# Designing a nanobody against ribosomal protein uL18c

The target is the large ribosomal subunit protein uL18c from Bathycoccaceae, or possibly one domain of it.

Target sequence: MTPKEAKRQQRHRKIRSKISGSSERPRISVYRSNQHVYVQVIDDENQKTIAALGTMSASVKAVIGSEEWKGKTVESAEQVGKMLGAVCVEKGITQAVFDRGGFLYHGRVKAIADGARAAGVAM

Starting nanobody: QVQLQESGGGLVQPGGSLRLSCAASGSISSALFSGWYRQAPGKQREQVATIYKNGKTDYADSVKGRFTISRDNAKNTVYLQMNSLKPEDTAVYYCNAAGRVSDLRYRISWGQGTQVTVSS

The site is mostly helical, with the target's nonpolar Met83, Ala86 and Val87 flanked by charged Lys82 and Glu90, and Ala118 and Ala119 nearby.

All structures and effects here come from computational prediction, not measurement. Numbering is sequential along each chain, without an antibody scheme. Every substitution is made in the binder, and the template is the best design so far.

## Tyrosine 52 to lysine, isoleucine 108 to leucine

Problem. With these substitutions in CDR2 and CDR3, how would the binder fare?

Solution. Likely far worse than the template. Tyr52 originally rests on target Ala118 and Ala119, and Ile108 on Met83, but the mutant has no reliable placement. Lysine's charge may suit the alanines poorly.

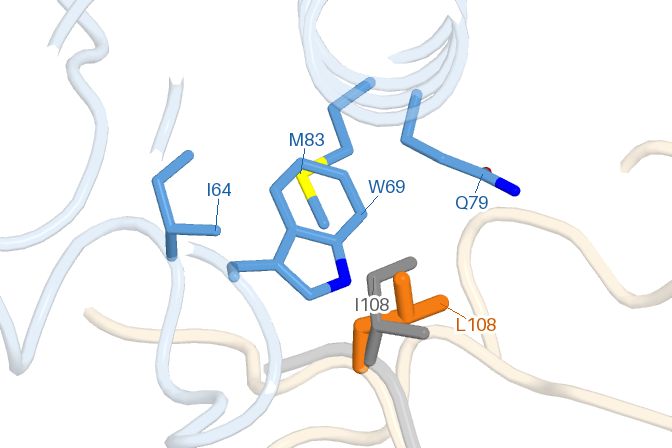
Isoleucine 108 to leucine on the template's pose, with the old side chain gray, the new orange, and target residues including Gln79 and Met83 blue. Dashes in these pictures mark polar contacts in a single prediction; the discussion ignores those that don't recur across predictions.

## Leucine 32 to glutamate, tyrosine 52 to lysine

Problem. Is this CDR1 and CDR2 mutant a poorer binder than the template?

Solution. Yes, it is predicted to be far poorer, with no dependable pose. Leu32 normally covers target Met83, Ala86 and Val87, so both substitutions bring charge to nonpolar surfaces, where shedding water is probably costly.

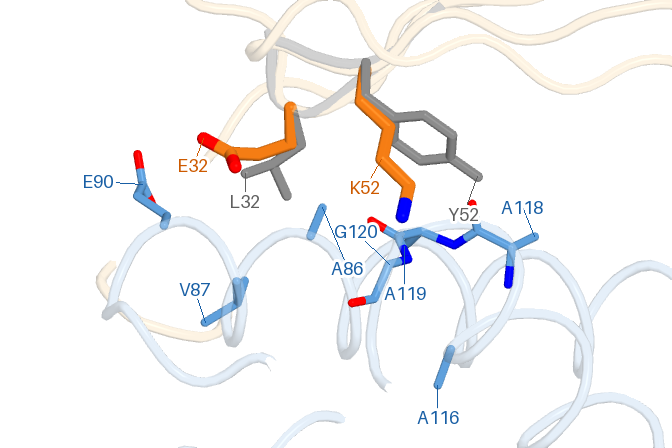
Leucine 32 to glutamate and tyrosine 52 to lysine on the template's pose, near target Val87 and Ala119.

## Aspartate 58 to valine, tyrosine 106 to lysine

Problem. After these CDR2 and CDR3 substitutions, is binding more or less avid?

Solution. Less avid, the model suggests. Val58 improves contact with target Ala118, but Lys106 only grazes Ala62 and Val63, whereas tyrosine lies against Leu53 and Val87. Binder Leu32 also leaves Met83. Lost nonpolar contact probably outweighs the gain.

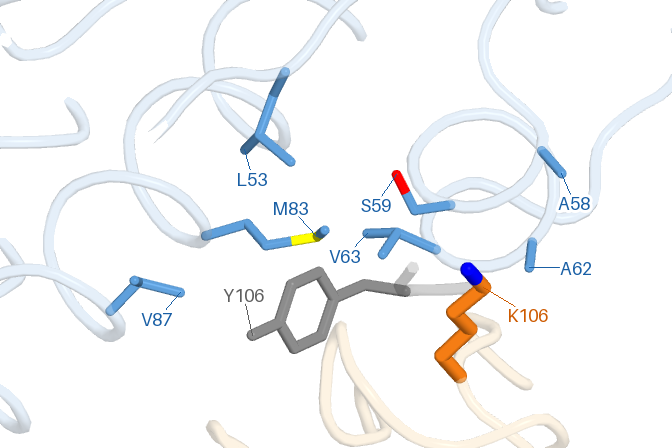
Tyrosine 106 to lysine, with target Leu53, Ala62, Val63 and Val87.

## Phenylalanine 33 to aspartate, tyrosine 106 to leucine

Problem. What would you expect these substitutions to do to binding strength?

Solution. Probably weaken it greatly. No convincing complex emerges. Two rings are removed, including Phe33 from target Lys82 and Met83, and aspartate is presumably a poor neighbour for methionine.

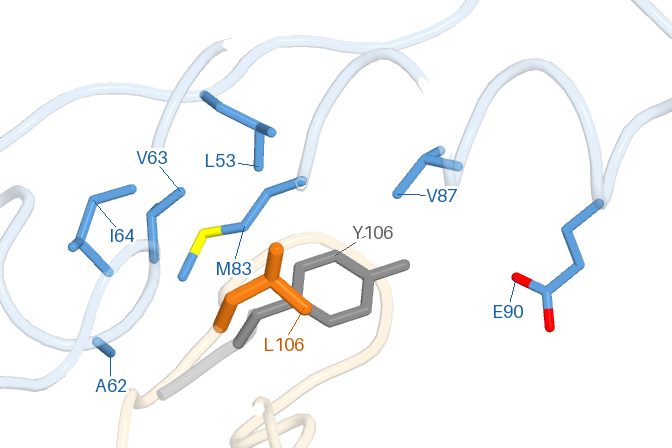
Tyrosine 106 to leucine on the template's pose, near target Leu53 and Val87.

## Leucine 32 to tyrosine, tyrosine 52 to proline

Problem. Would this mutant outcompete the template?

Solution. No, it is predicted to lose badly, and its placement is uncertain. Proline may distort CDR2 and uncover the target's alanines, while Tyr32 may crowd the helix around Ala86.

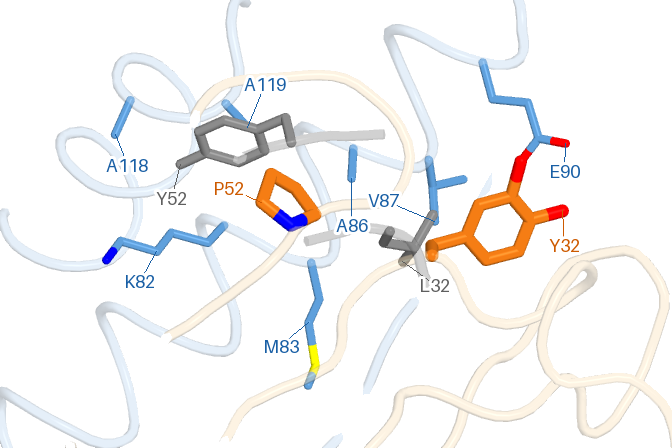
Leucine 32 to tyrosine and tyrosine 52 to proline, with target Ala86, Val87 and Ala119.

## Phenylalanine 33 to arginine, isoleucine 108 to phenylalanine

Problem. How would a binder carrying this pair fare?

Solution. Likely far worse than the template. It docks differently, and both positions leave target Met83. Arg33 hydrogen-bonds to the backbone of Ala118 and Ala119, while Phe108 meets Lys82 and Ala119, apparently a poor exchange.

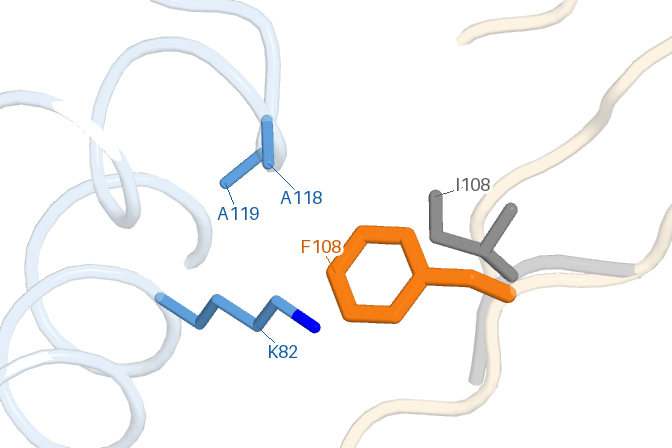
Isoleucine 108 to phenylalanine, with the old binder on the new pose beside target Lys82 and Ala119.

## Tyrosine 52 to phenylalanine, isoleucine 108 to valine

Problem. Is this mutant a poorer binder than the template?

Solution. No, it is predicted to be better, and becomes the template. Phe52 keeps both target alanines and adds Lys82, whose long hydrocarbon stem can support a ring. The smaller Val108 merely brushes Met83 and its neighbours. Either substitution could be responsible.

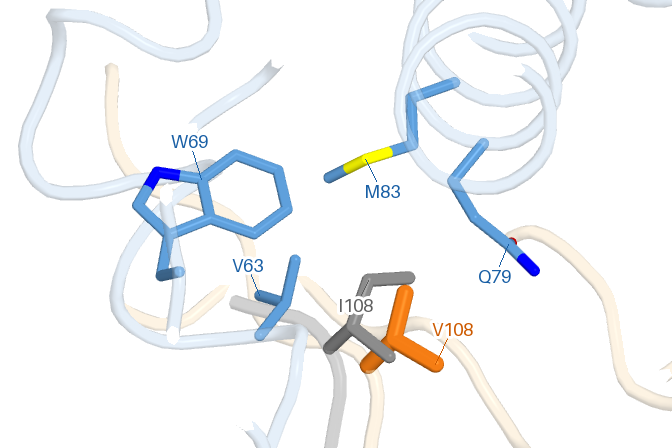
Isoleucine 108 to valine, with target Val63, Gln79 and Met83.

## Aspartate 58 to asparagine, alanine 98 to phenylalanine

Problem. After these substitutions, is binding more or less avid?

Solution. More avid, by prediction, so both are kept. Ala98 has no lasting contact, whereas Phe98 reaches from CDR3 to target Met83 and Val87. Asn58 touches Lys82 and Ala118 only lightly. The binder shifts, giving up its Arg45 salt bridge to target Glu75, but added nonpolar burial plausibly compensates.

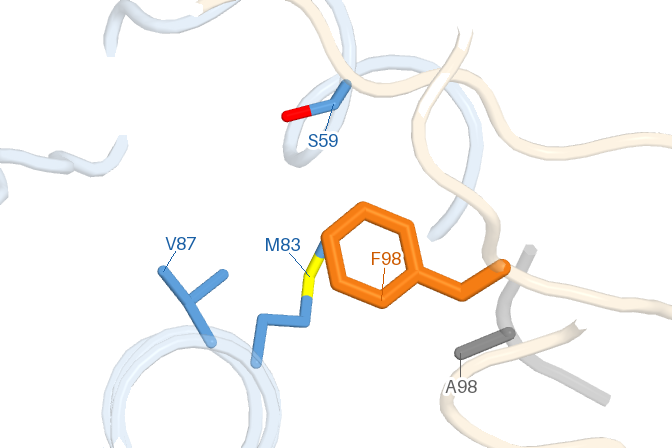
Alanine 98 to phenylalanine, with target Ser59, Met83 and Val87.

## Leucine 32 to phenylalanine, tyrosine 106 to isoleucine

Problem. What should this pair do to binding strength, if anything?

Solution. Probably weaken it sharply. Phe32 keeps leucine's partners. Ile106 touches more of the target but cannot make tyrosine's hydrogen bond to Glu90. Binder Arg100 also approaches target Lys91, where the like charges may repel.

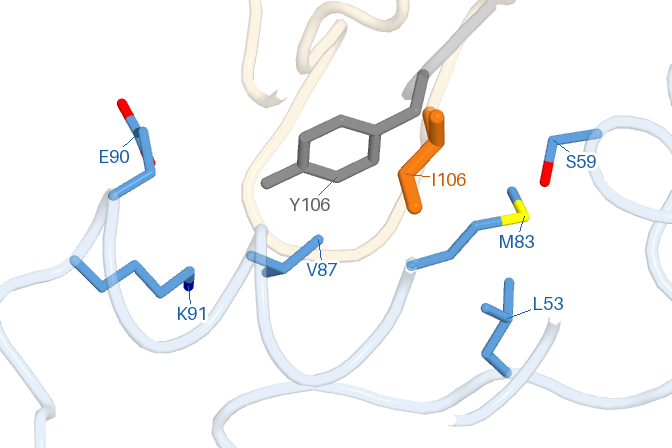
Tyrosine 106 to isoleucine, with target Val87, Glu90 and Lys91.

## Phenylalanine 98 to tyrosine, serine 102 to glycine

Problem. Would this CDR3 mutant outcompete the template?

Solution. Plausibly not; they are predicted to be evenly matched, and the template stays. Tyr98 covers target Met83 and Val87 as phenylalanine does, and neither residue at 102 makes steady contact.

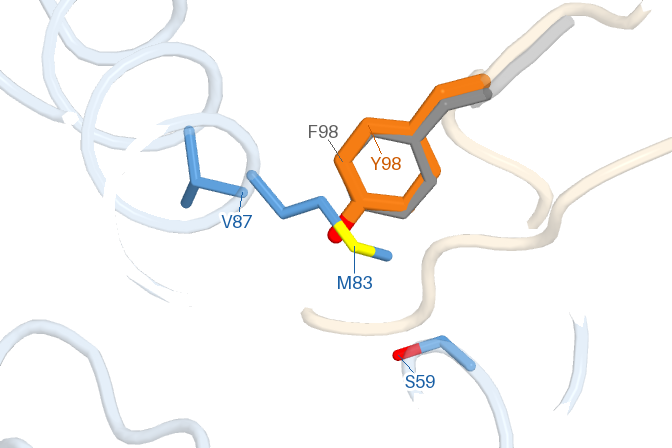
Phenylalanine 98 to tyrosine, with target Met83 and Val87.

## Phenylalanine 52 to leucine, phenylalanine 98 to tyrosine

Problem. Were the binder to carry these substitutions, how would it fare?

Solution. Likely worse than the template. Leu52 keeps target Lys82 and Ala119 but loses Ala86 and Ala118. Tyr98 holds its contacts and seems tolerated in the previous mutant, so suspicion falls on leucine.

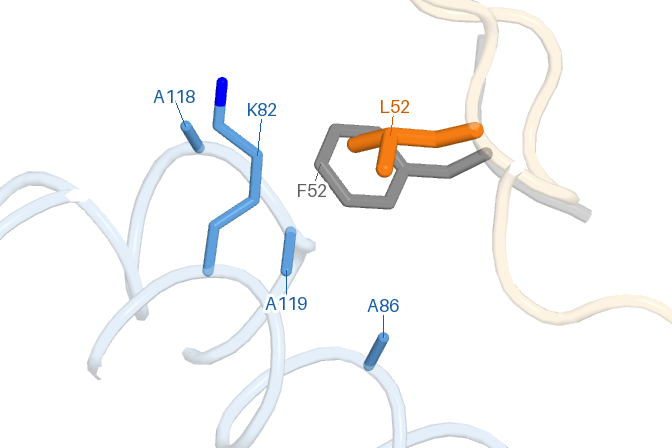
Phenylalanine 52 to leucine, with target Lys82, Ala86, Ala118 and Ala119.

## Leucine 32 to isoleucine, lysine 56 to tyrosine

Problem. Is this mutant a poorer binder than the template?

Solution. Yes, far poorer in the prediction. Ile32 retains leucine's partners, but Tyr56 abandons lysine's contacts with target Ala119 and Gly120. Binder Phe52 loses Lys82 and Ala118, and Tyr106 its hydrogen bond, suggesting a wider disturbance.

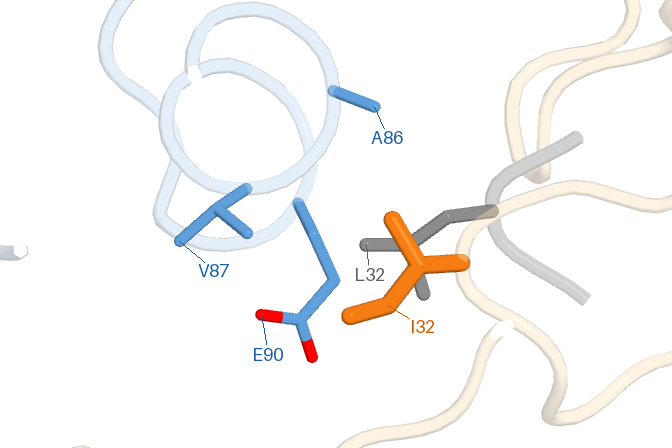
Leucine 32 to isoleucine, with target Ala86, Val87 and Glu90.

## Phenylalanine 52 to leucine, phenylalanine 98 to leucine

Problem. With these two leucines, is binding more or less avid?

Solution. Less avid, the model indicates. Leu52 loses target Lys82 and Ala118, and Leu98 keeps Met83 but loses Val87. Leucine seems too small to span what either ring covers.

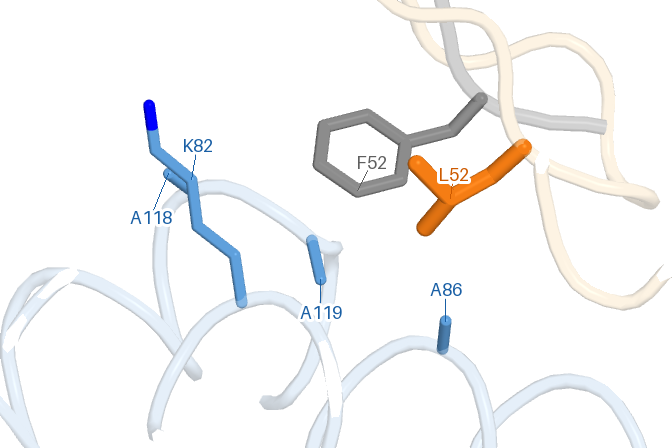
Phenylalanine 52 to leucine, with target Lys82, Ala86, Ala118 and Ala119.

## Arginine 100 to proline, valine 108 to phenylalanine

Problem. What would you expect these CDR3 substitutions to do to binding?

Solution. Probably weaken it severely. Pro100 forfeits arginine's salt bridge to target Glu90. Phe108 meets Gln79 and Met83 in place of valine's Ala62 and Val63, and the pose shifts, perhaps to accommodate its bulk. A new bridge from binder Lys53 to Glu90 apparently cannot compensate.

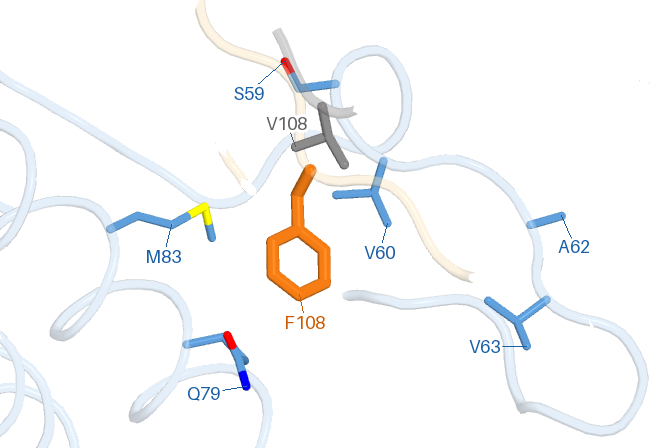
Valine 108 to phenylalanine, with target Ala62, Val63, Gln79 and Met83.

## Phenylalanine 33 to leucine, lysine 56 to asparagine

Problem. Would this mutant outcompete the template?

Solution. Yes, it is predicted to, and it becomes the template. Leu33 keeps target Met83 and trades Ala86 for Lys82. Asn56 replaces lysine's packing with a hydrogen bond to the Ala118 backbone, and binder Gln47 gains bonds to Gln79 and Lys82. These polar links may explain the gain, though neither substitution is tested alone.

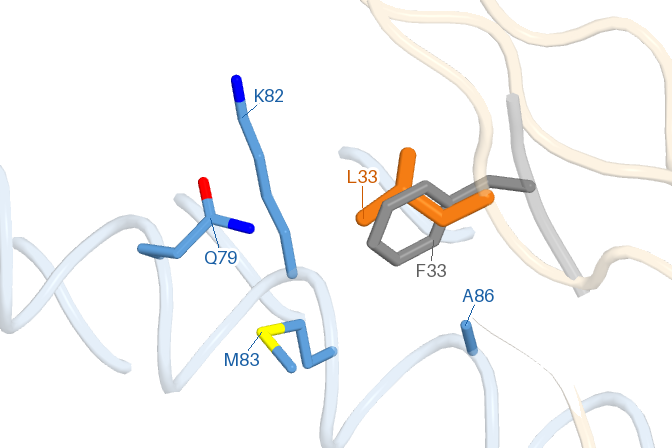
Phenylalanine 33 to leucine, with target Lys82, Met83 and Ala86.

## Leucine 32 to arginine, leucine 33 to methionine

Problem. How would a binder with these CDR1 substitutions fare?

Solution. Likely worse than the template. Arg32 forms a salt bridge with target Glu90 but uncovers Ala86 and Val87, probably a net loss. Met33 keeps leucine's partners, while binder Gln47 loses both hydrogen bonds.

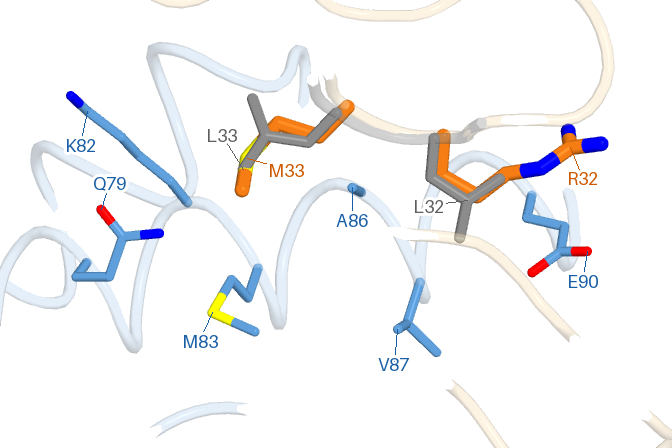
Leucine 32 to arginine and leucine 33 to methionine, with target Met83, Val87 and Glu90.

## Leucine 32 to lysine, tyrosine 106 to asparagine

Problem. Is this mutant a poorer binder than the template?

Solution. Yes, it is expected to be far poorer, and no trustworthy pose appears. Both original residues cover target Val87, which their polar replacements presumably suit badly.

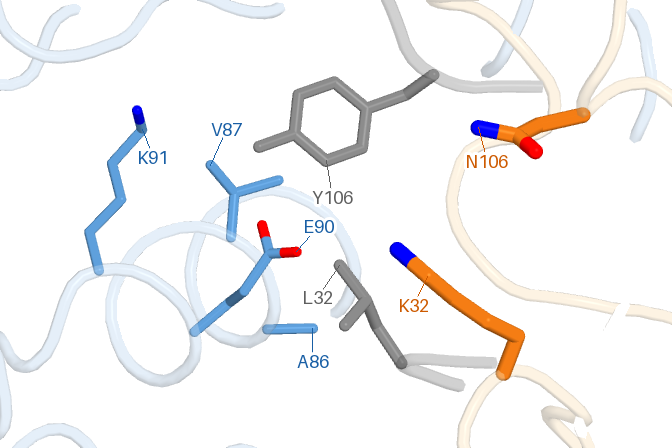
Leucine 32 to lysine and tyrosine 106 to asparagine on the template's pose, near target Val87 and Glu90.

## What the target wants

The best design carries Leu33, Phe52, Asn56, Asn58, Phe98 and Val108. It is predicted to bind far better than the start, with a confidently modelled interface.

Final sequence: QVQLQESGGGLVQPGGSLRLSCAASGSISSALLSGWYRQAPGKQREQVATIFKNGNTNYADSVKGRFTISRDNAKNTVYLQMNSLKPEDTAVYYCNAFGRVSDLRYRVSWGQGTQVTVSS

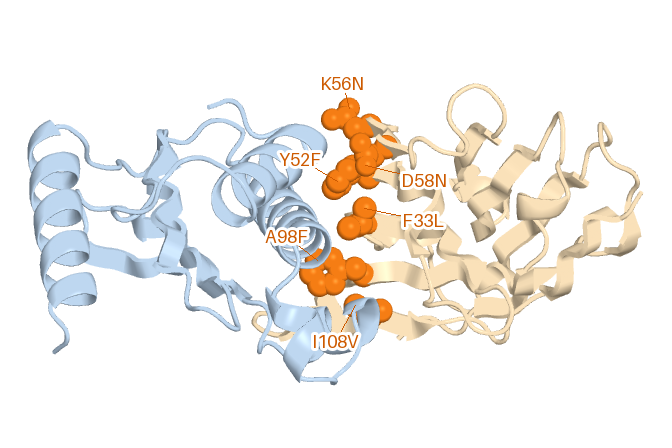
The final complex, with the target pale blue, the binder pale orange and substituted side chains as orange spheres.

Since substitutions come in pairs, individual preferences remain inferences. The predictions favor nonpolar cover for the target's Met83, Ala86 and Val87, supplied by leucines at binder positions 32 and 33 and an aromatic ring at 98. They also favor phenylalanine at 52, spanning target Lys82, Ala86, Ala118 and Ala119, and a small valine at 108 against Ala62 and Val63.

Around this core, they favor polar partners: binder Arg100 and Tyr106 for target Glu90, Asn56 for the Ala118 backbone, and Gln47, Thr50 and Asn58 for Lys82.

They disfavor mutants with charge at 32, 33 or 52, proline at 52 or 100, a bulky ring at 56 or 108, or loss of the ring at 52 or 106.